Designing a minibinder against an Xcc1710-like domain-containing protein

The target is an Xcc1710-like domain-containing protein from Pseudomonadota, and the sequence used here may be a single domain of it.

Target sequence: MVTADRKVIQSYGKNGFKISNENFTGPILVFPSLVTAWDVPETPKDLEITHFAPLIGADDVDVVLFGGGEKAVFLPPDIREMLNAQGLAVESMDTGAACRTYNVLLAEERRIAAALYPTQ

The binder is a largely helical miniprotein of 86 residues.

Starting design: MTEEEAERLVRRLTKEERARLVIDFMRLVPPLEDEDPEFYPAFFPPGNGAKAGEYLVEKAIARMSEEDRAIILALYEEIEREARAR

In silico complex, binder last:
């Protein structure tokens, strides 16, 4: 069962997200215990390893669900290799898929986070 | 594959294998193409009463082989069962 403190993604759209009854605008990082703005370029193809620093620093994350917007955006192999070396497996998908998958895996008590762009 | 066979298979999967199946299945679920809502719901599976979840499951199933459908349905039933038991 998901504990009362864990962040659950309720909805997503072109401008942001609703998570545990709070609204967020723009790209976000979702951890089981907190949600924070994700300071990233408007376009996911411009992502660099430094943008993943908050995920690398988290002690409770093994898998990152990466929602690149309306469609999946795959990270360059060198960035994926660097994240893997830090113990992070990144799964790329569209934002809707990432939100739904996050909720399911959160209920499974997996060590997961979501890194999400809005759908537009 | 029968429903009973799929249930037995799913019960033997590790958490990592189940996560992989969930991830692969969710990639098949299309975005909602409904009227212009501000937000699309993220609830899945529909055990929380959201009709959008039922629609998403139906759309995803249409993209799957018969064998994969049996496995995915058994998987979601097992996840839901375990969640209620906690």
């Amino acid at each position: 069962m998901v504990t009362a403190d864990r962040k659950v993604i309720q909805s997503y759209g072109k401008n942001g997200f609703k998570i545990s009854n709070e609204n967020f605008t723009g790209p976000i990082l979702v951890f089981p215990s907190l949600v924070t703005a994700w300071d990233v370029p408007e376009t996911p193809k411009d992502l660099e390893i430094t943008h993943f620093a908050p995920l690398i620093g988290a002690d409770d994350v093994d898998v990152v669900l990466f929602g690149g917007g309306e469609k999946a955006v795959f990270l360059p192999p060198d960035i994926r290799e660097m994240l893997n070396a830090q113990g992070l497996a990144v799964e790329s998908m569209d934002t809707g898929a990432a939100c739904r998958t996050y909720n399911v895996l959160l209920a499974e008590e997996r060590r997961i986070a979501a890194a999400l762009y809005p759908t537009q | 594959m029968t429903e009973e066979e799929a249930e037995r298979l799913v019960r033997r999967l590790t958490k990592e294998e189940r996560a992989r199946l969930v991830i692969d299945f969710m990639r098949l679920v299309p975005p909602l193409e409904d009227e212009d809502p501000e937000f699309y719901p993220a609830f899945f599976p529909p055990g929380n009463g959201a009709k959008a979840g039922e629609y998403l499951v139906e759309k995803a199933i249409a993209r799957m082989s018969e064998e994969d459908r049996a496995i995915i349905l058994a998987l979601y039933e097992e996840i839901e069962r375990e969640a209620r038991a906690r």

The site on the target includes a helical stretch from A97 to E108, where hydrophobic V104 and L105 lie between charged R100 and E108. Strand residues Q10 to Y12, L65 and E91 to M93 also contribute, along with several loops and the N-terminus. All structures and outcomes described here come from prediction, and none has been measured.

1. The first candidate makes two mutations in the starting design, P41→Q in helix 3 and P45→I in the loop after it. Binder P41 grazes target Q10, S11 and Y12, while P45 has marginal contact with target V104. The pair scores below the starting design, which remains the current lead. Neither new side chain keeps a steady contact, and the binder shifts, losing the backbone hydrogen bond from its Y40 to target Y12 and some packing on target S11 and I9. Proline restricts the backbone, so one or both prolines may help position this segment, but their effects cannot be separated here.

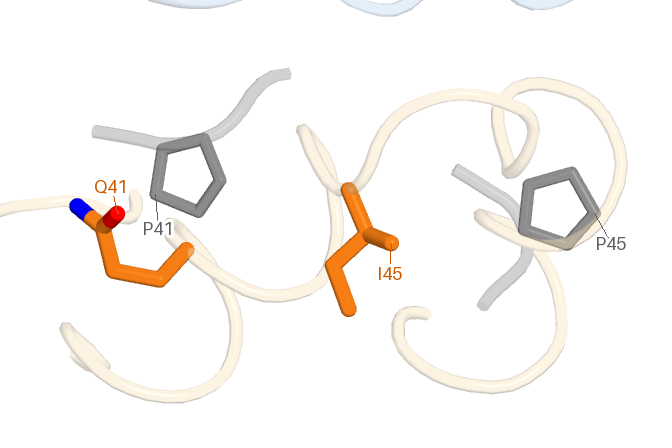
Close-up of P41→Q and P45→I with the old binder laid onto the new pose; old side chains are gray, new ones orange and target residues blue, though none is near enough to appear here. Each close-up shows one of several predicted models, with close polar atoms joined by dashes; the discussion ignores those that don't recur across predictions.

2. R86→E reverses the charge of the binder's last residue, which rests against target M1 and hydrogen-bonds to the backbone of target A107. Computed binding goes down sharply, and the prediction no longer places the binder reliably. A glutamate side chain cannot donate that hydrogen bond, and it is probably repelled by nearby target E108 and E109.

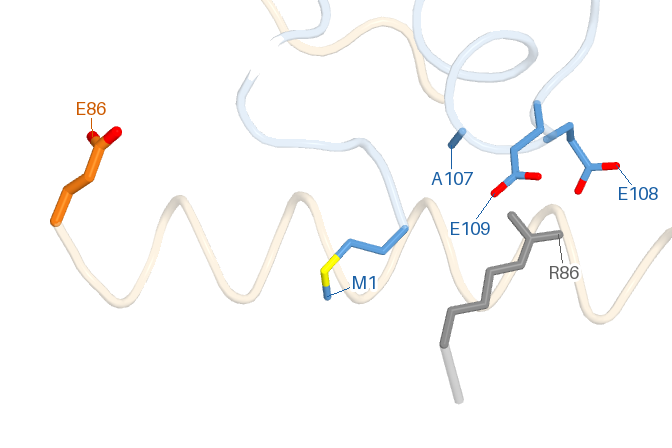
R86→E laid onto the earlier pose, with target M1, A107, E108 and E109.

3. This candidate combines V22→F in helix 2 with E38→A in helix 3. Binder V22 sits against target V104 and L105, whereas E38 only brushes target G13 and K14. The calculation strongly disfavors the combination and finds no dependable binding mode. An aromatic ring may be too large for the space that valine fills against the target helix, although the loss of E38 could also contribute.

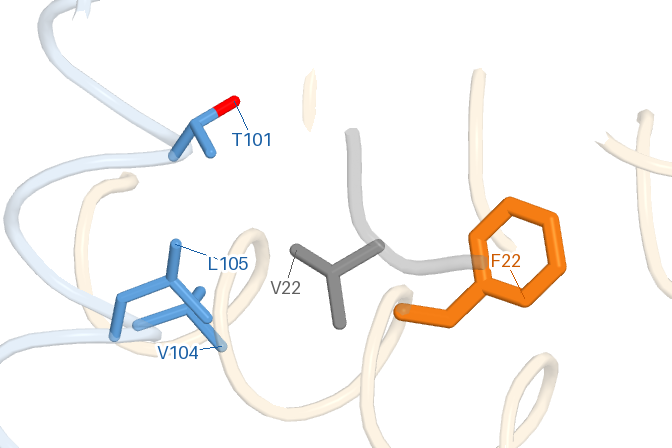
V22→F laid onto the earlier pose, beside target T101, V104 and L105.

4. R27→E in helix 2 comes together with E38→I. Binder R27 forms a salt bridge with target E91, hydrogen-bonds to the backbone of S92 and lies against M93, while binder E38 is at the fringe near target G13 and K14. The candidate scores far below the current lead, and its position on the target is uncertain. Placing an acid opposite target E91 is a plausible cause. However, this candidate and the previous one both remove E38, so a role for that residue cannot be excluded.

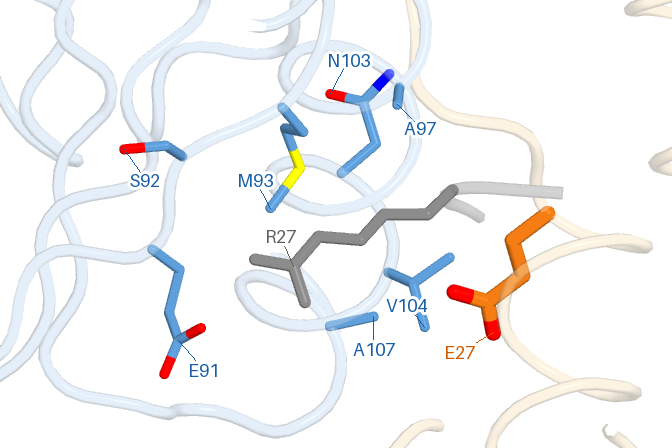
R27→E laid onto the earlier pose, with target residues including E91, S92 and M93.

5. R86→N puts a short, neutral amide in place of the terminal arginine that contacts target M1 and the A107 backbone. It underperforms in silico, and no well-defined complex emerges. The drop is smaller than with glutamate, which suggests that losing arginine has a cost of its own and that a negative charge adds to it.

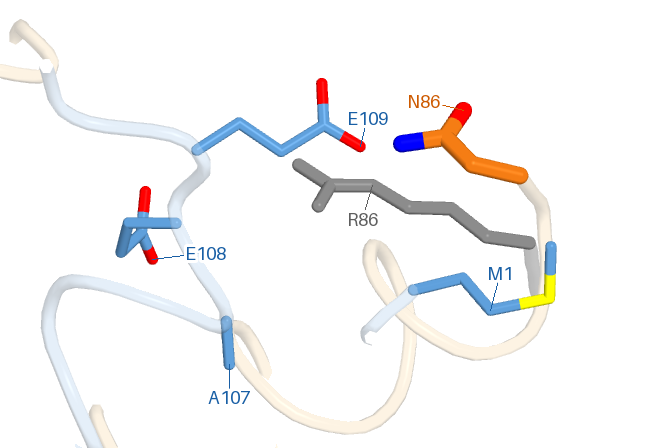
R86→N with target M1, A107, E108 and E109.

6. I23→Q changes a helix 2 residue that nestles against target L65, E91 and L105. Computed binding falls steeply, leaving no trustworthy placement of the binder. Because this is a single mutation, the effect belongs to position 23. The two target leucines probably need a hydrophobic partner, and an amide buried beside them would give up hydrogen bonds to water with little in return.

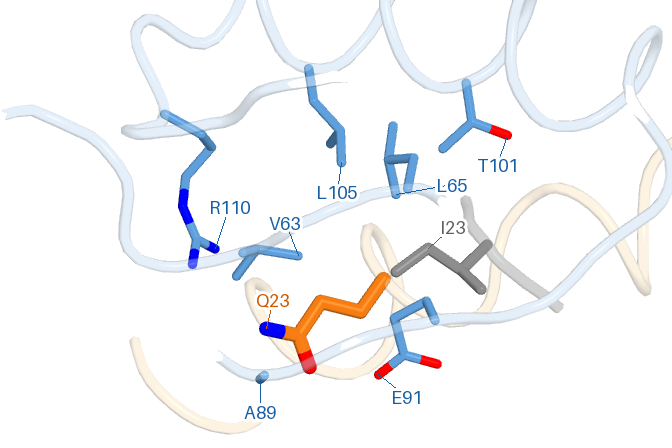
I23→Q laid onto the earlier pose, with target residues including L65, E91 and L105.

7. I61→A trims a side chain in helix 4 that has no persistent contact with the target. The candidate scores far above the starting design and becomes the current lead, so A61 is carried forward. The alanine makes no steady contact either, but the binder shifts. Its F44 now meets target A107 and its R86 meets target E109, while Y40 loses its packing and backbone hydrogen bond with target Y12, and A42 leaves target I9. Direct contacts at position 61 do not explain the gain. A smaller side chain may let the binder's helices settle differently against the site.

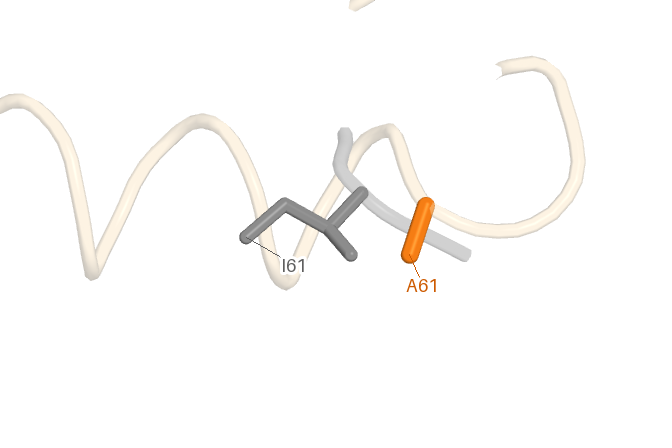
Close-up of I61→A, with no target residue near enough to be drawn.

8. V29→W, in the loop after helix 2, is paired with L56→Y in helix 4. Both original residues face target R100, with V29 touching it lightly and L56 packed against it. The pair is heavily disfavored by the calculation, which cannot settle on a bound arrangement. Two larger aromatic side chains may crowd the space around the arginine, though either mutation alone might be responsible.

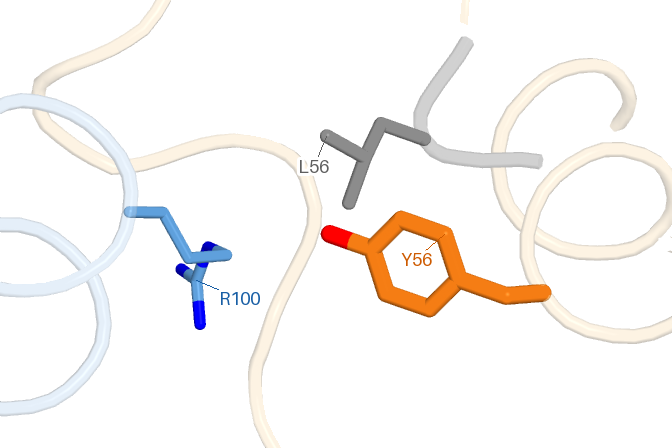
L56→Y laid onto the earlier pose, next to target R100.

9. R27→Q removes the charge from a residue that, in the current lead, forms a salt bridge with target E91 and a hydrogen bond to the S92 backbone. Computed binding goes down by a wide margin. Q27 only skims target S92 and M93, and both polar interactions are gone. In this sequence context, nothing appears to make up for their loss.

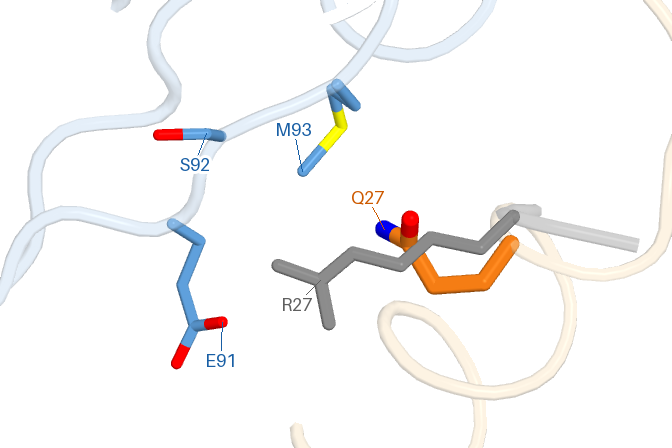
R27→Q with target E91, S92 and M93.

10. P37→V alters the loop just before helix 3, where the proline makes glancing contact with target S11. The result scores below the current lead. V37 lies against target Y12, and packing also appears between binder V29 and target R100 and between binder F44 and target N103. These added contacts do not account for the decline. One possibility is that the loop loses useful stiffness without its proline.

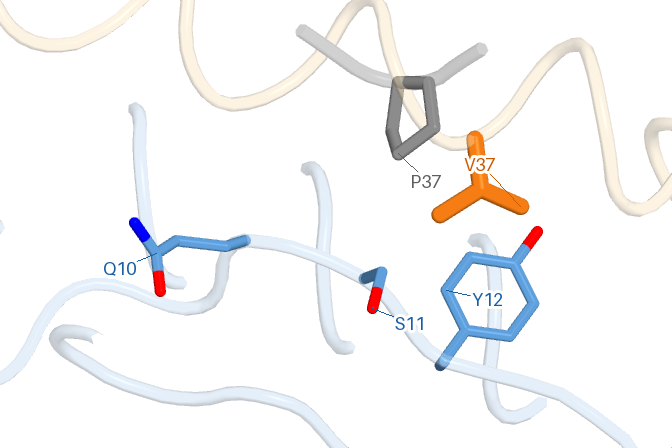
P37→V with target Q10, S11 and Y12.

11. R27→Q is now combined with P41→Q. In the current lead, R27 engages target E91 and the S92 backbone, and P41 has no lasting target contact. The pair outperforms the current lead in silico and replaces it, so both glutamines are carried forward with A61. Q27 just reaches target S92, and Q41 has no steady partner on the target. Elsewhere, binder D36 gains a hydrogen bond to target Y12 and a salt bridge with target R100, and binder M26 trades target T101 for A97. The contacts of F44 with target A107 and of R86 with target E109 are lost. Comparison with candidate 9 shows that P41→Q makes the difference when Q27 is present, perhaps by letting helix 3 and the preceding loop rearrange. Its benefit may depend on context, since it was also part of the disfavored candidate 1.

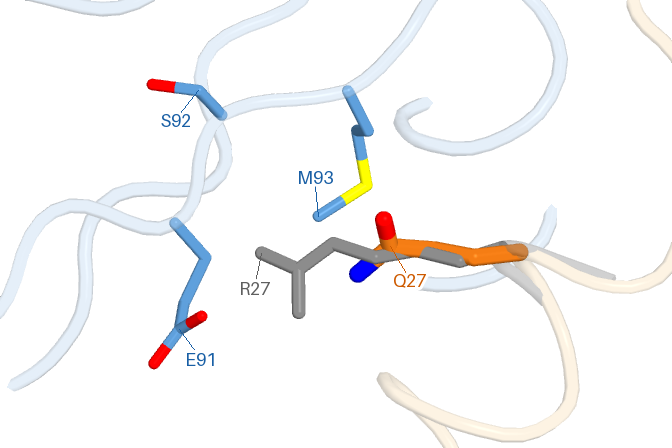
R27→Q in candidate 11, with target E91, S92 and M93.

12. D34→N and P46→A change the loops on either side of helix 3. Binder D34 forms a salt bridge with target K14, and P46 fits against target V2, V8 and A107. The calculation disfavors this candidate strongly, and the docking becomes unreliable. Asparagine lacks the charge to pair with lysine, and alanine offers less nonpolar surface and rigidity than proline. Either loss could explain the result.

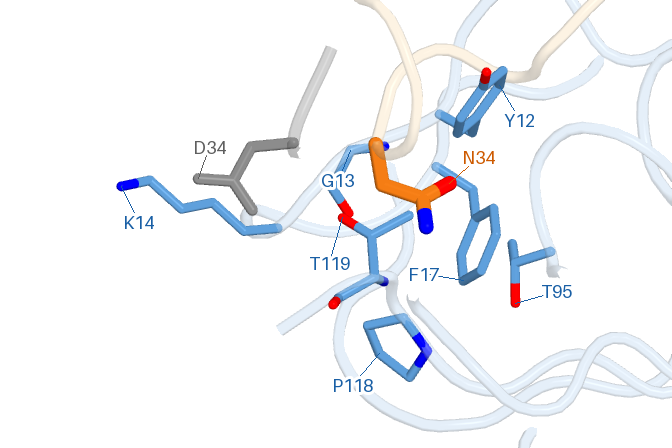
D34→N laid onto the earlier pose, with target residues including Y12, G13 and K14.

13. R18→W in helix 2 accompanies F43→Y in helix 3. Binder R18 pairs with the charge of target E108, while F43 presses on target R100 and V104 and hydrogen-bonds through its backbone to N103. There is a large fall in computed binding, with no credible bound structure. Tryptophan cannot keep the salt bridge, and tyrosine may push a hydroxyl into a closely packed spot. The share of each is unknown.

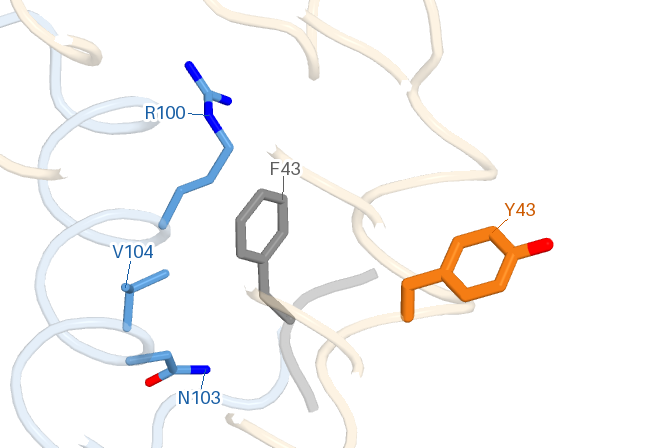
F43→Y laid onto the earlier pose, with target R100, N103 and V104.

14. This candidate joins L32→A, in the loop after helix 2, with I79→Q in helix 5. Binder L32 has faint contact with target Y12, E70 and R100, and I79 leans on target E108. It scores far below the current lead, and the binder's placement is unresolved. Both mutations remove hydrophobic surface, which may weaken packing at the interface or within the binder itself.

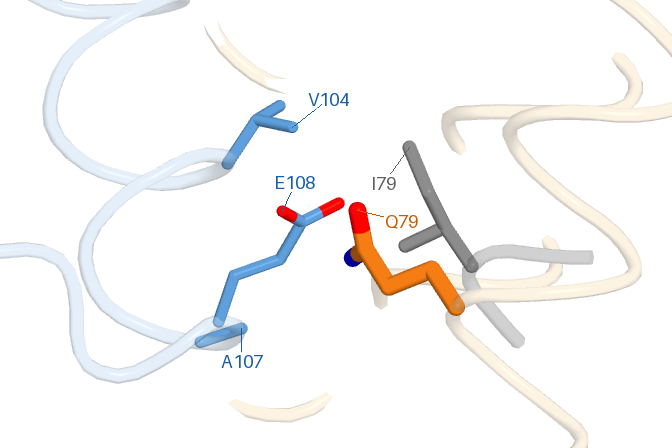
I79→Q with target V104, A107 and E108.

15. M26→Q in helix 2 is tried with F39→Y in helix 3. Binder M26 lies over target A97 and R100, and F39 is surrounded by target I9, Q10, S11, Y12, C99 and R100. The pair greatly underperforms in silico. The binder adopts a different pose, in which Q26 still meets target A97 but Y39 has no stable contact. The space around F39 may not accept a hydroxyl, although the more polar residue at 26 could also drive the change.

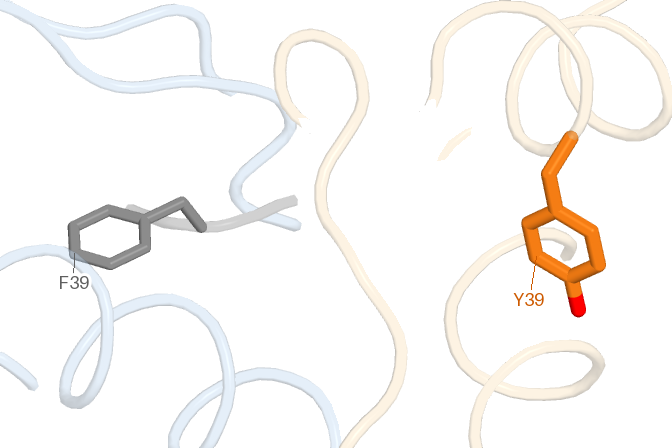
F39→Y with the old binder laid onto the new pose and no target residue close enough to be drawn.

16. R86→K keeps the positive charge at the binder's C-terminus, where arginine in the current lead rests on target M1. Computed binding drops a long way. K86 forms a salt bridge with target E109, and the pose shifts. Binder K15, V22 and M26 gain contacts with target R110, T101 and R100, respectively, but A19 leaves target R110, I23 leaves target L105 and D36 loses its hydrogen bond to target Y12. Taken with the glutamate and asparagine results, this suggests that arginine's reach and flat guanidinium group matter beyond its charge.

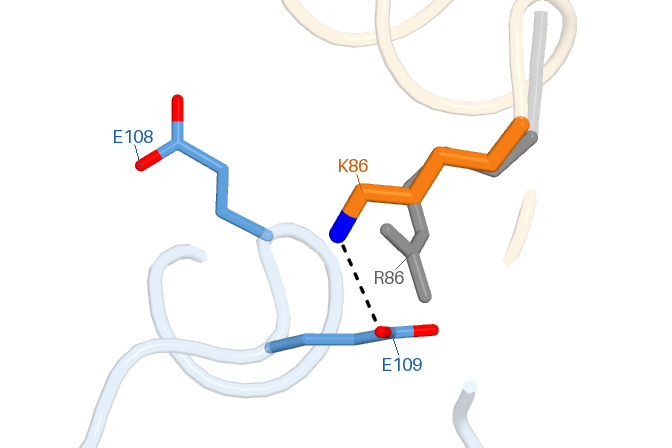
R86→K with the old binder laid onto the new pose, beside target E108 and E109.

The best design overall is candidate 11, which carries R27→Q, P41→Q and I61→A. It scores far above the starting design, and its interface is predicted with confidence.

Final design: MTEEEAERLVRRLTKEERARLVIDFMQLVPPLEDEDPEFYQAFFPPGNGAKAGEYLVEKAAARMSEEDRAIILALYEEIEREARAR

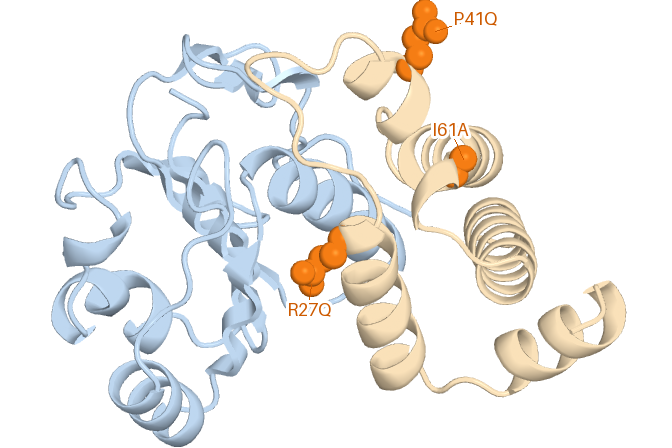
The whole final complex, with the target in pale blue, the binder in pale orange and the side chains that differ from the start as orange spheres.

Against this target, the predictions favor a binder that covers the helix from A97 to E108 with hydrophobic side chains. Binder V22, I23 and M26 supply aliphatic packing from helix 2, and F43 lies on target R100 and V104. Binder F39 spans the target helix and the segment from I9 to Y12, while P46 and I79 extend the packing toward target V2 and E108. The clearest evidence is for a nonpolar residue at position 23, since the other positions were changed only in pairs.

Around this core, the favored model has complementary charges: binder R18 with target E108, R20 with target E91, D34 with target K14, and D36 with target R100. Arginine is preferred at binder position 86 over every replacement tried. The salt bridge from position 27 is dispensable in the design that also has Q41.

The predictions argue against adding bulk or polarity to the packed positions, placing acids opposite target E91 or near E108 and E109, and exchanging binder P37 for valine. They favor alanine at 61 and the glutamines at 27 and 41 together. These residues make little or no contact with the target, so their predicted benefit probably lies in how the binder presents the rest of its interface.